Design review of an antibody Fv against a bacterial cyclic nucleotide-binding domain protein

An arginine, the first of three in a row, marks this site on a bacterial cyclic nucleotide-binding domain-containing protein. In the starting antibody Fv, both chains reached it. All structures and changes in binding described here were computed, and none was measured at the bench.

Target sequence: MLEADYLQKSDEILQNLREIPLLKSFDEKDLQGLSRMSAIKRYEQGEFIIDEKFQDNWIYFLISGLVRITKGGKEIRVLRRRGDIFGEMSVIDDSTRSASAYAIDETVCLAMNTSRIDKLLGNEKFAFYSILYKSFAETLAERLRSTTKELVEAKGKIEQLQFELDQLKSDR

Starting design: VH: EVKLVESGGGLVQPGGSLSLSCAASGFTLSDYYMTWVRQPPGKALEWLALIVEFSGTETTEYSASVKGRFTISRDNSQSILYLQMNALRAEDSATYYCTRGTDGSNIMEYWGQGTTLTVSS VL: DIQMTQSPASLSVSVGETVTITCRATKNIFNSLAWYQQKQGRSPQLLVYAANVLEDGVPSRFSGSGSGTQFSLRINSLQSEDFGNYYCQHHKVNTATFGGGTKLEIK

This is the structural model for those sequences.
Amino acid sequence: MLEADYLQKSDEILQNLREIPLLKSFDEKDLQGLSRMSAIKRYEQGEFIIDEKFQDNWIYFLISGLVRITKGGKEIRVLRRRGDIFGEMSVIDDSTRSASAYAIDETVCLAMNTSRIDKLLGNEKFAFYSILYKSFAETLAERLRSTTKELVEAKGKIEQLQFELDQLKSDR
Amino acid sequence: EVKLVESGGGLVQPGGSLSLSCAASGFTLSDYYMTWVRQPPGKALEWLALIVEFSGTETTEYSASVKGRFTISRDNSQSILYLQMNALRAEDSATYYCTRGTDGSNIMEYWGQGTTLTVSS
Amino acid sequence: DIQMTQSPASLSVSVGETVTITCRATKNIFNSLAWYQQKQGRSPQLLVYAANVLEDGVPSRFSGSGSGTQFSLRINSLQSEDFGNYYCQHHKVNTATFGGGTKLEIK
Repeated sequence: MLEADYLQKSDEILQNLREIPLLKSFDEKDLQGLSRMSAIKRYEQGEFIIDEKFQDNWIYFLISGLVRITKGGKEIRVLRRRGDIFGEMSVIDDSTRSASAYAIDETVCLAMNTSRIDKLLGNEKFAFYSILYKSFAETLAERLRSTTKELVEAKGKIEQLQFELDQLKSDR
Repeated sequence: EVKLVESGGGLVQPGGSLSLSCAASGFTLSDYYMTWVRQPPGKALEWLALIVEFSGTETTEYSASVKGRFTISRDNSQSILYLQMNALRAEDSATYYCTRGTDGSNIMEYWGQGTTLTVSS
Repeated sequence: DIQMTQSPASLSVSVGETVTITCRATKNIFNSLAWYQQKQGRSPQLLVYAANVLEDGVPSRFSGSGSGTQFSLRINSLQSEDFGNYYCQHHKVNTATFGGGTKLEIK
């Protein structure tokens, strides 16, 4: 019974890991390694996920819902896409300056326990950091594509306005 | 690029039936909240129905104005959302929009162009 | 169960003015509110979600505020392309309810 419950929870975690777009390139062996340090966490509307005053050792991937990130009472951003990562600074920068996170809507996260990384053998540690840094790279690449698209559109509008201005001047 | 295209609107007599389709592209249909919203000429938006899947479990919800008459469904393999409308009334005359929410909420990020239904004797 | 009440129903303003549209919920919806703009003959477009977060590509002259049961959409320095209808909507997980709309007319 306990072994069957563990296998059922492990299968649920693996299923959710496969649903994270940034993790789709990892094979089943690597995903099973990550599932052993992972949990599914559910939050009701308005519930804290991370309180900046009480740091935990979890990194979070958004599975569904909405998460607001705040620091010192100031709103930083809202996360709404499956696979959006938060709480990562406790791993990257061993600092207590994490932001707070709370559920705007009913929210489901996949959480990975960073405190277990230091106690595991090096291969599992490298797999975890590989996932983290690949996730960051893909997120930044997508943000760069979006910003580049906006820049190209803005430049085109500037050229159009300049042309229209030149036409008005020549009509004098 | 996310794209939603509604079709199937037209003229129908009171008491009749009609099925609307929404062809979706640029995303996996089953990953998101999908809804139907209508707007009678010159009037406000009215949410009609939603369909969403969490952990393999499909949930549908309907507004009171259409519950029992309308059925939302989807074909995930063809990426098509449907609205089956039965027992149509004059007040069902409207433009019908297909919308995509997020994968966790009813924030209607993308809207189709709409298809128009007229119920007239 | 949750109803959304918008005011005003219509508003006539000049280009360059600042307008505020309000939305009231019958129950606490925390920050789960979106605003949509619909220009004549067009589909609605998302402007704001989570009460105060601007959707990508929305001009910064738009801003949302409020929480709980009272919400506002503010448009600073109105442009001619801003006329049309505006709708609030709560986006709690299993329901969606729109406000009655606000028609913004250019004087």

Heavy- and light-chain residues carry the prefixes H: and L:, and target residues have none. Numbering is sequential along each chain and follows no antibody scheme.

That arginine, Arg80, formed salt bridges with H:Glu109 and L:Glu55 and lay against L:Tyr49. Nearby, the target's strands offered Val78, Arg68 and Glu75 to CDR-L2, while Gln45 and Asp105, both in loops, accounted for hydrogen bonds from other light-chain CDRs. Each variant was made from the running best and compared with it.

Variant 1. H:Asp103Leu was predicted to bind worse and was dropped. The CDR-H3 aspartate had rested against Arg82 and hydrogen-bonded to its backbone, whereas the leucine variant could not be placed on the target with confidence. Exchanging a carboxylate for a hydrocarbon probably sacrificed attraction to the run of arginines.

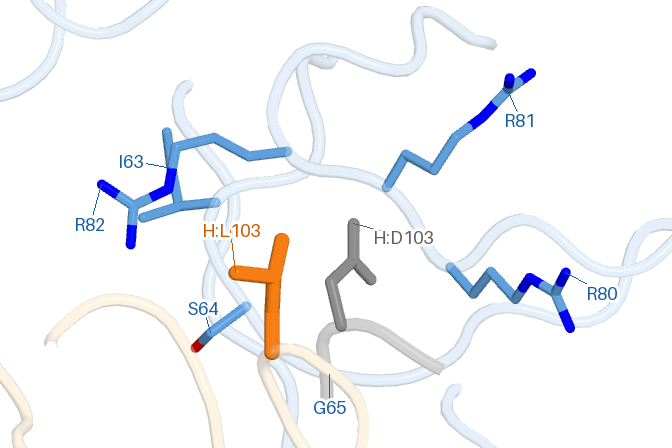
H:Asp103Leu near Arg80, Arg81 and Arg82, with the old side chain in gray, the new one in orange and target residues in blue. Only one of the repeated predictions is pictured each time, with dashes for its possible hydrogen bonds; the discussion ignores those that don't recur across predictions.

Variant 2. L:Lys92Leu decreased predicted affinity, so the starting design remained the running best. The CDR-L3 lysine had only grazed Gln45, and no reliable binding mode emerged with leucine. So faint a contact did not explain the loss.

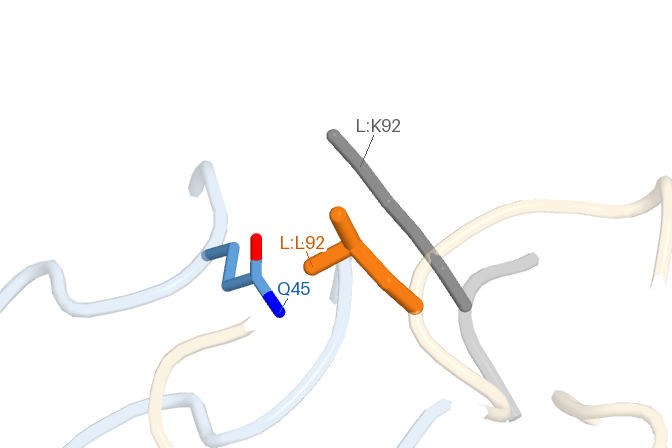
L:Lys92Leu beside Gln45, with the variant overlaid on the earlier design's pose.

Variant 3. With L:Val93Asn, predicted affinity increased, and the variant became the running best. Valine at this CDR-L3 position had packed against Glu106, which asparagine scarcely reached. Elsewhere, H:Ser105 gained a hydrogen bond to Asp105, and L:Phe30 settled against Tyr102 and Ile104. The benefit seemed indirect: a polar side chain beside the glutamate may have let neighboring loops seat better.

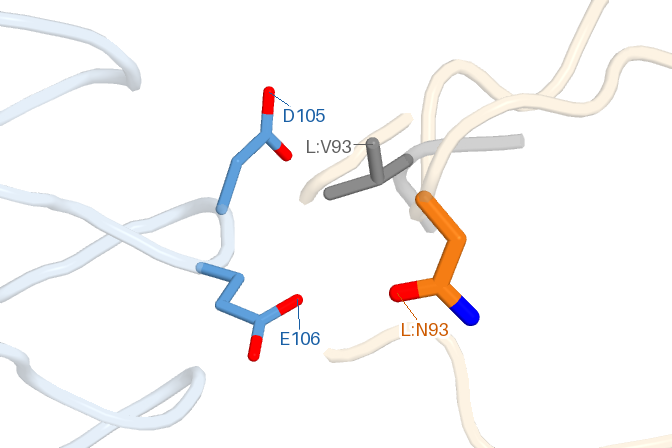
L:Val93Asn with Asp105 and Glu106.

Variant 4. L:Asn93Gln left predicted affinity about the same, and asparagine was retained. The longer amide, like the shorter one, only brushed Glu106. This suggested that polarity mattered more here than reach.

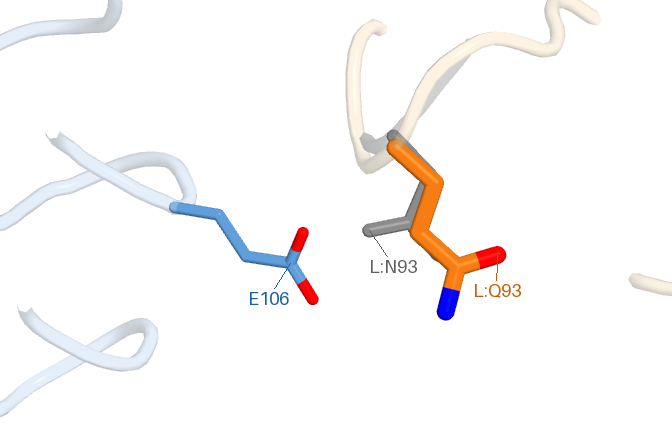
L:Asn93Gln next to Glu106.

Variant 5. H:Asp103Glu was expected to be a stronger binder and was carried forward. Aspartate had lain against Arg81 and Arg82 and hydrogen-bonded with the latter. Glutamate gave up that hydrogen bonding but stayed against both arginines and formed a salt bridge with Arg81. Its extra methylene presumably brought the charge within pairing distance. Together with the leucine result, this pointed to negative charge as the useful feature at this position.

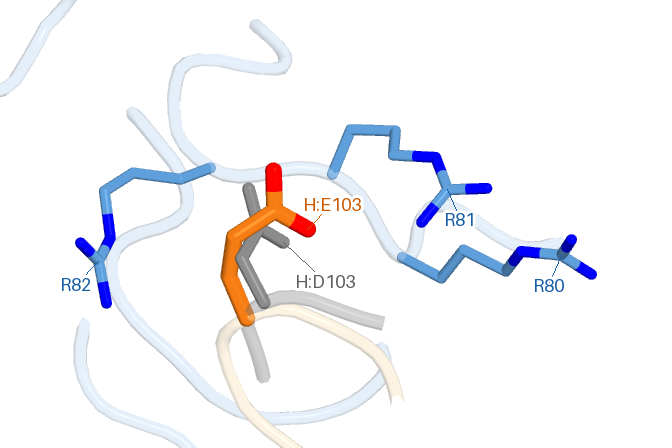
H:Asp103Glu with Arg80, Arg81 and Arg82.

Variant 6. L:Ser32Arg was predicted to bind far worse and was discarded. This CDR-L1 serine had hydrogen-bonded to Gln45, Asp105 and the backbone of Ile104. With arginine, the complex had no dependable arrangement. Although a positive charge might seem to suit Asp105, the long side chain probably could not fit where a small hydroxyl had been so closely surrounded.

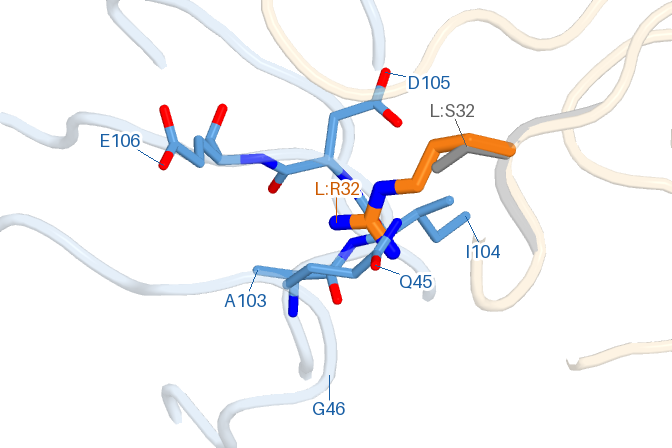
L:Ser32Arg among Gln45, Ile104 and Asp105, with the variant overlaid on the earlier design's pose.

Variant 7. Predicted affinity fell sharply with L:Val53Glu, and valine stayed. It had made a nonpolar contact from CDR-L2 to Val78, while the glutamate variant found no convincing position on the target. Despite the arginines around the site, this spot was hydrophobic, and burying a carboxylate against it would likely be costly.

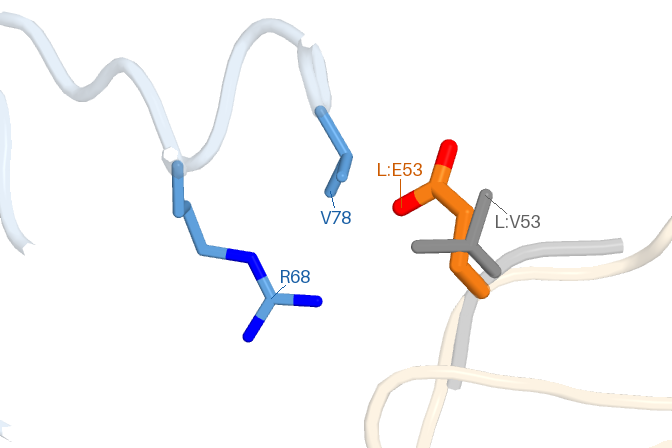
L:Val53Glu with Val78 and Arg68.

Variant 8. L:Tyr49Glu was expected to be a much weaker binder, leaving the running best unchanged. The framework tyrosine had packed against Leu66 and Arg80 and also hydrogen-bonded to that arginine. The placement of the glutamate variant was too uncertain to interpret. A carboxylate could in principle pair with Arg80, but it probably could not replace the ring's broad packing surface.

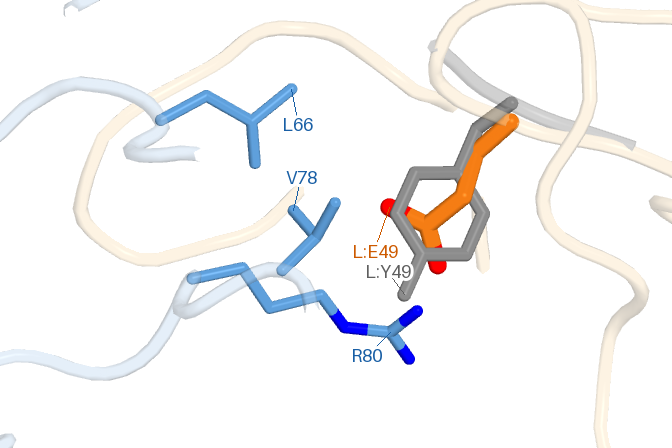
L:Tyr49Glu with Leu66, Val78 and Arg80, with the variant overlaid on the earlier design's pose.

Variant 9. L:Lys92Thr caused a large decrease in predicted affinity and was not kept. In the running best, the lysine by now lay against Gln45 and hydrogen-bonded to it, whereas threonine hardly made contact. The Fv shifted, breaking the H:Asp31 salt bridge with Arg82, lifting H:Thr102 off Arg80 and separating H:Arg100 from the like-charged Arg81. Since leucine had also fared poorly, lysine's length and polar tip may have helped hold the Fv's orientation.

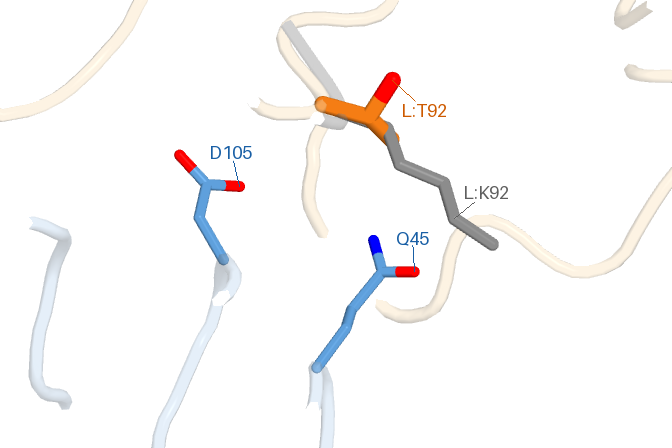
L:Lys92Thr with Gln45 and Asp105.

Variant 10. H:Ser55Thr was predicted to bind about as well as the running best, which kept its serine. At this CDR-H2 position, serine had skimmed Asn16, and threonine skimmed Gln15 as well. An added methyl group at the rim of the interface apparently had little to engage.

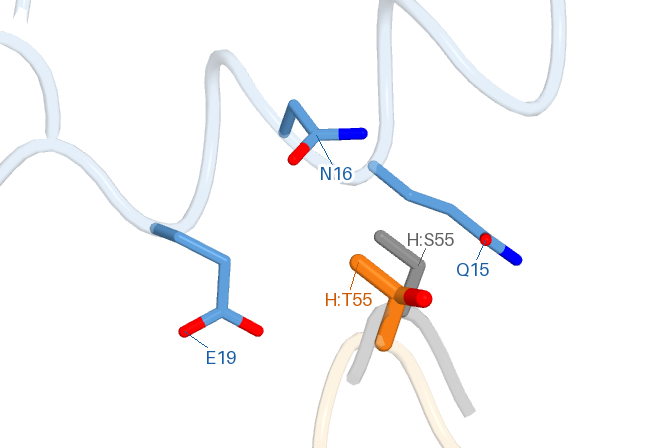
H:Ser55Thr near Gln15, Asn16 and Glu19.

Variant 11. L:Asn31Glu was predicted to bind better and took over as the running best. The CDR-L1 asparagine had made only glancing contact with Arg68, Tyr102 and Ile104. Glutamate formed a salt bridge with Arg68 and both packed against and hydrogen-bonded to Tyr102. Added length and negative charge likely turned a loose approach into a specific fit, with polar partners available for the carboxylate.

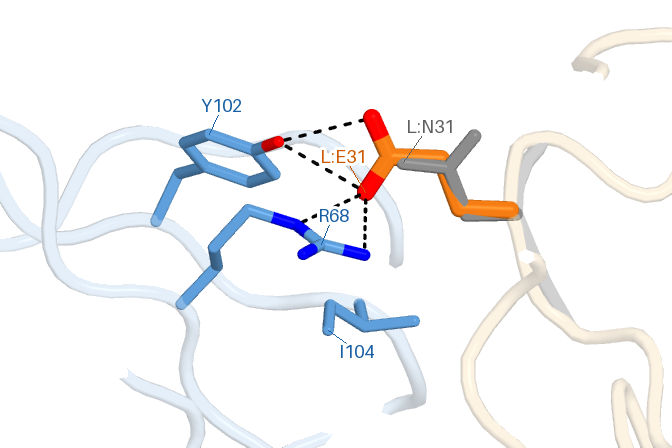
L:Asn31Glu with Arg68, Tyr102 and Ile104.

Variant 12. H:Thr102Tyr made no clear difference to predicted affinity and was set aside. Threonine, in CDR-H3, had been in marginal contact with Arg80 and Arg81, while tyrosine lay against Arg80 and hydrogen-bonded to it. New hydrogen bonds also joined H:Ser55 to Asn16 and the backbones of H:Gly104 and Gly65. However, H:Asp31 lost its salt bridge with Arg82, and H:Glu103 went from pairing with Arg81 to simply packing against it. The gains and losses may have canceled.

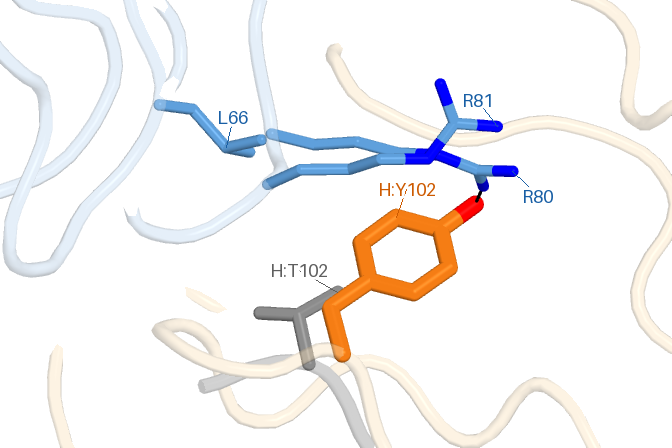
H:Thr102Tyr with Leu66, Arg80 and Arg81.

Variant 13. H:Glu109Tyr was expected to be a weaker binder, so glutamate was kept. From CDR-H3 it had formed salt bridges with Arg80 and Arg81, whereas tyrosine merely rested on Arg80. The pairings of H:Asp31 with Arg82 and H:Glu103 with Arg81 also disappeared. Those had been lost in the previous variant without a net penalty, so removal of this position's own charge was the likelier cause.

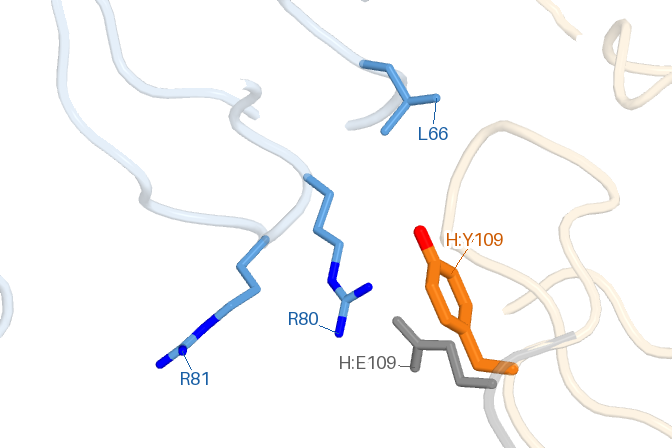
H:Glu109Tyr with Leu66, Arg80 and Arg81.

Variant 14. Predicted affinity held roughly steady with H:Thr102Ser, which was not adopted. Serine, like threonine, stayed at the fringe of Arg80 and Arg81. H:Ser105 came to rest on Leu66 as L:Tyr49 left it, H:Glu103 packed against Arg81, and the backbone hydrogen bond between H:Gly104 and Gly65 appeared again. With serine, threonine and tyrosine all comparable, side-chain size seemed to matter little here.

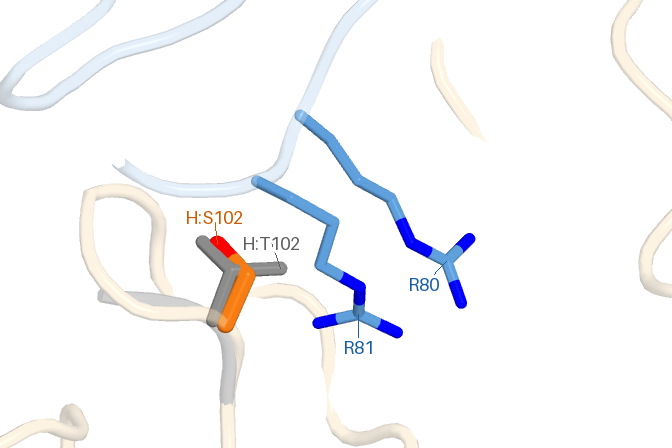
H:Thr102Ser beside Arg80 and Arg81.

Variant 15. H:Gly56Thr was expected to be neither a stronger nor a weaker binder, and glycine remained. Neither residue made lasting contact with the target from this part of CDR-H2, which probably accounted for the lack of effect.

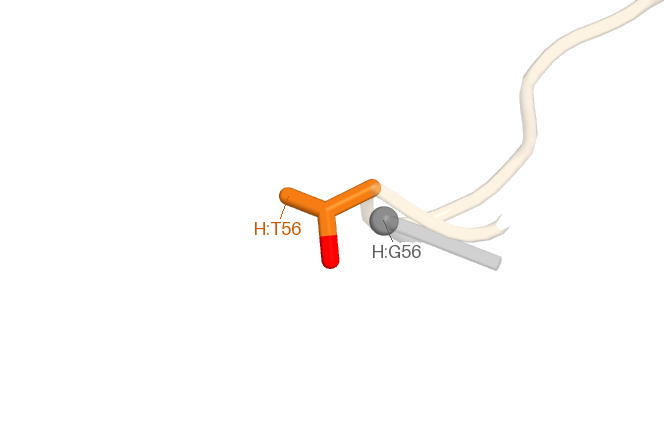
H:Gly56Thr, with no target residue close enough to be drawn.

The best design overall was variant 11, carrying H:Asp103Glu/L:Asn31Glu/L:Val93Asn. It was predicted to bind far better than the starting Fv, and its interface was modeled with confidence.

Final design: VH: EVKLVESGGGLVQPGGSLSLSCAASGFTLSDYYMTWVRQPPGKALEWLALIVEFSGTETTEYSASVKGRFTISRDNSQSILYLQMNALRAEDSATYYCTRGTEGSNIMEYWGQGTTLTVSS VL: DIQMTQSPASLSVSVGETVTITCRATKNIFESLAWYQQKQGRSPQLLVYAANVLEDGVPSRFSGSGSGTQFSLRINSLQSEDFGNYYCQHHKNNTATFGGGTKLEIK

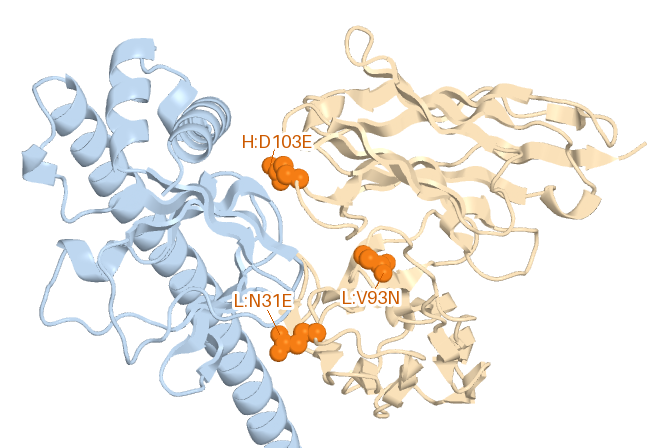
The whole final complex, with the target in pale blue, the binder in pale orange and the side chains that differ from the start as orange spheres.

The predictions favored acidic side chains that could reach the target's arginines: H:Glu109 at Arg80 and Arg81, H:Glu103 at Arg81, and L:Glu31 at Arg68 and Tyr102. L:Glu55 at Arg80 and H:Asp31 at Arg82 followed the same pattern, though neither was varied. Between the charged contacts, the models preferred an aromatic ring at L:Tyr49 against Leu66 and Arg80, and a compact hydrophobic residue at L:Val53 against Val78. Around Gln45 and Asp105, they favored the small hydroxyl of L:Ser32 and the long polar side chain of L:Lys92, with an amide, as in L:Asn93, near Glu106. The substitutions tried at H:Ser55, H:Gly56 and H:Thr102 made little predicted difference.

The predictions argued against replacing the CDR-H3 acids with uncharged residues, crowding the L:Ser32 position, or shortening L:Lys92. They also warned against adding glutamate simply because the site was rich in arginine: it helped where it extended an existing polar residue toward a charged partner, and it was heavily penalized where it replaced hydrophobic packing.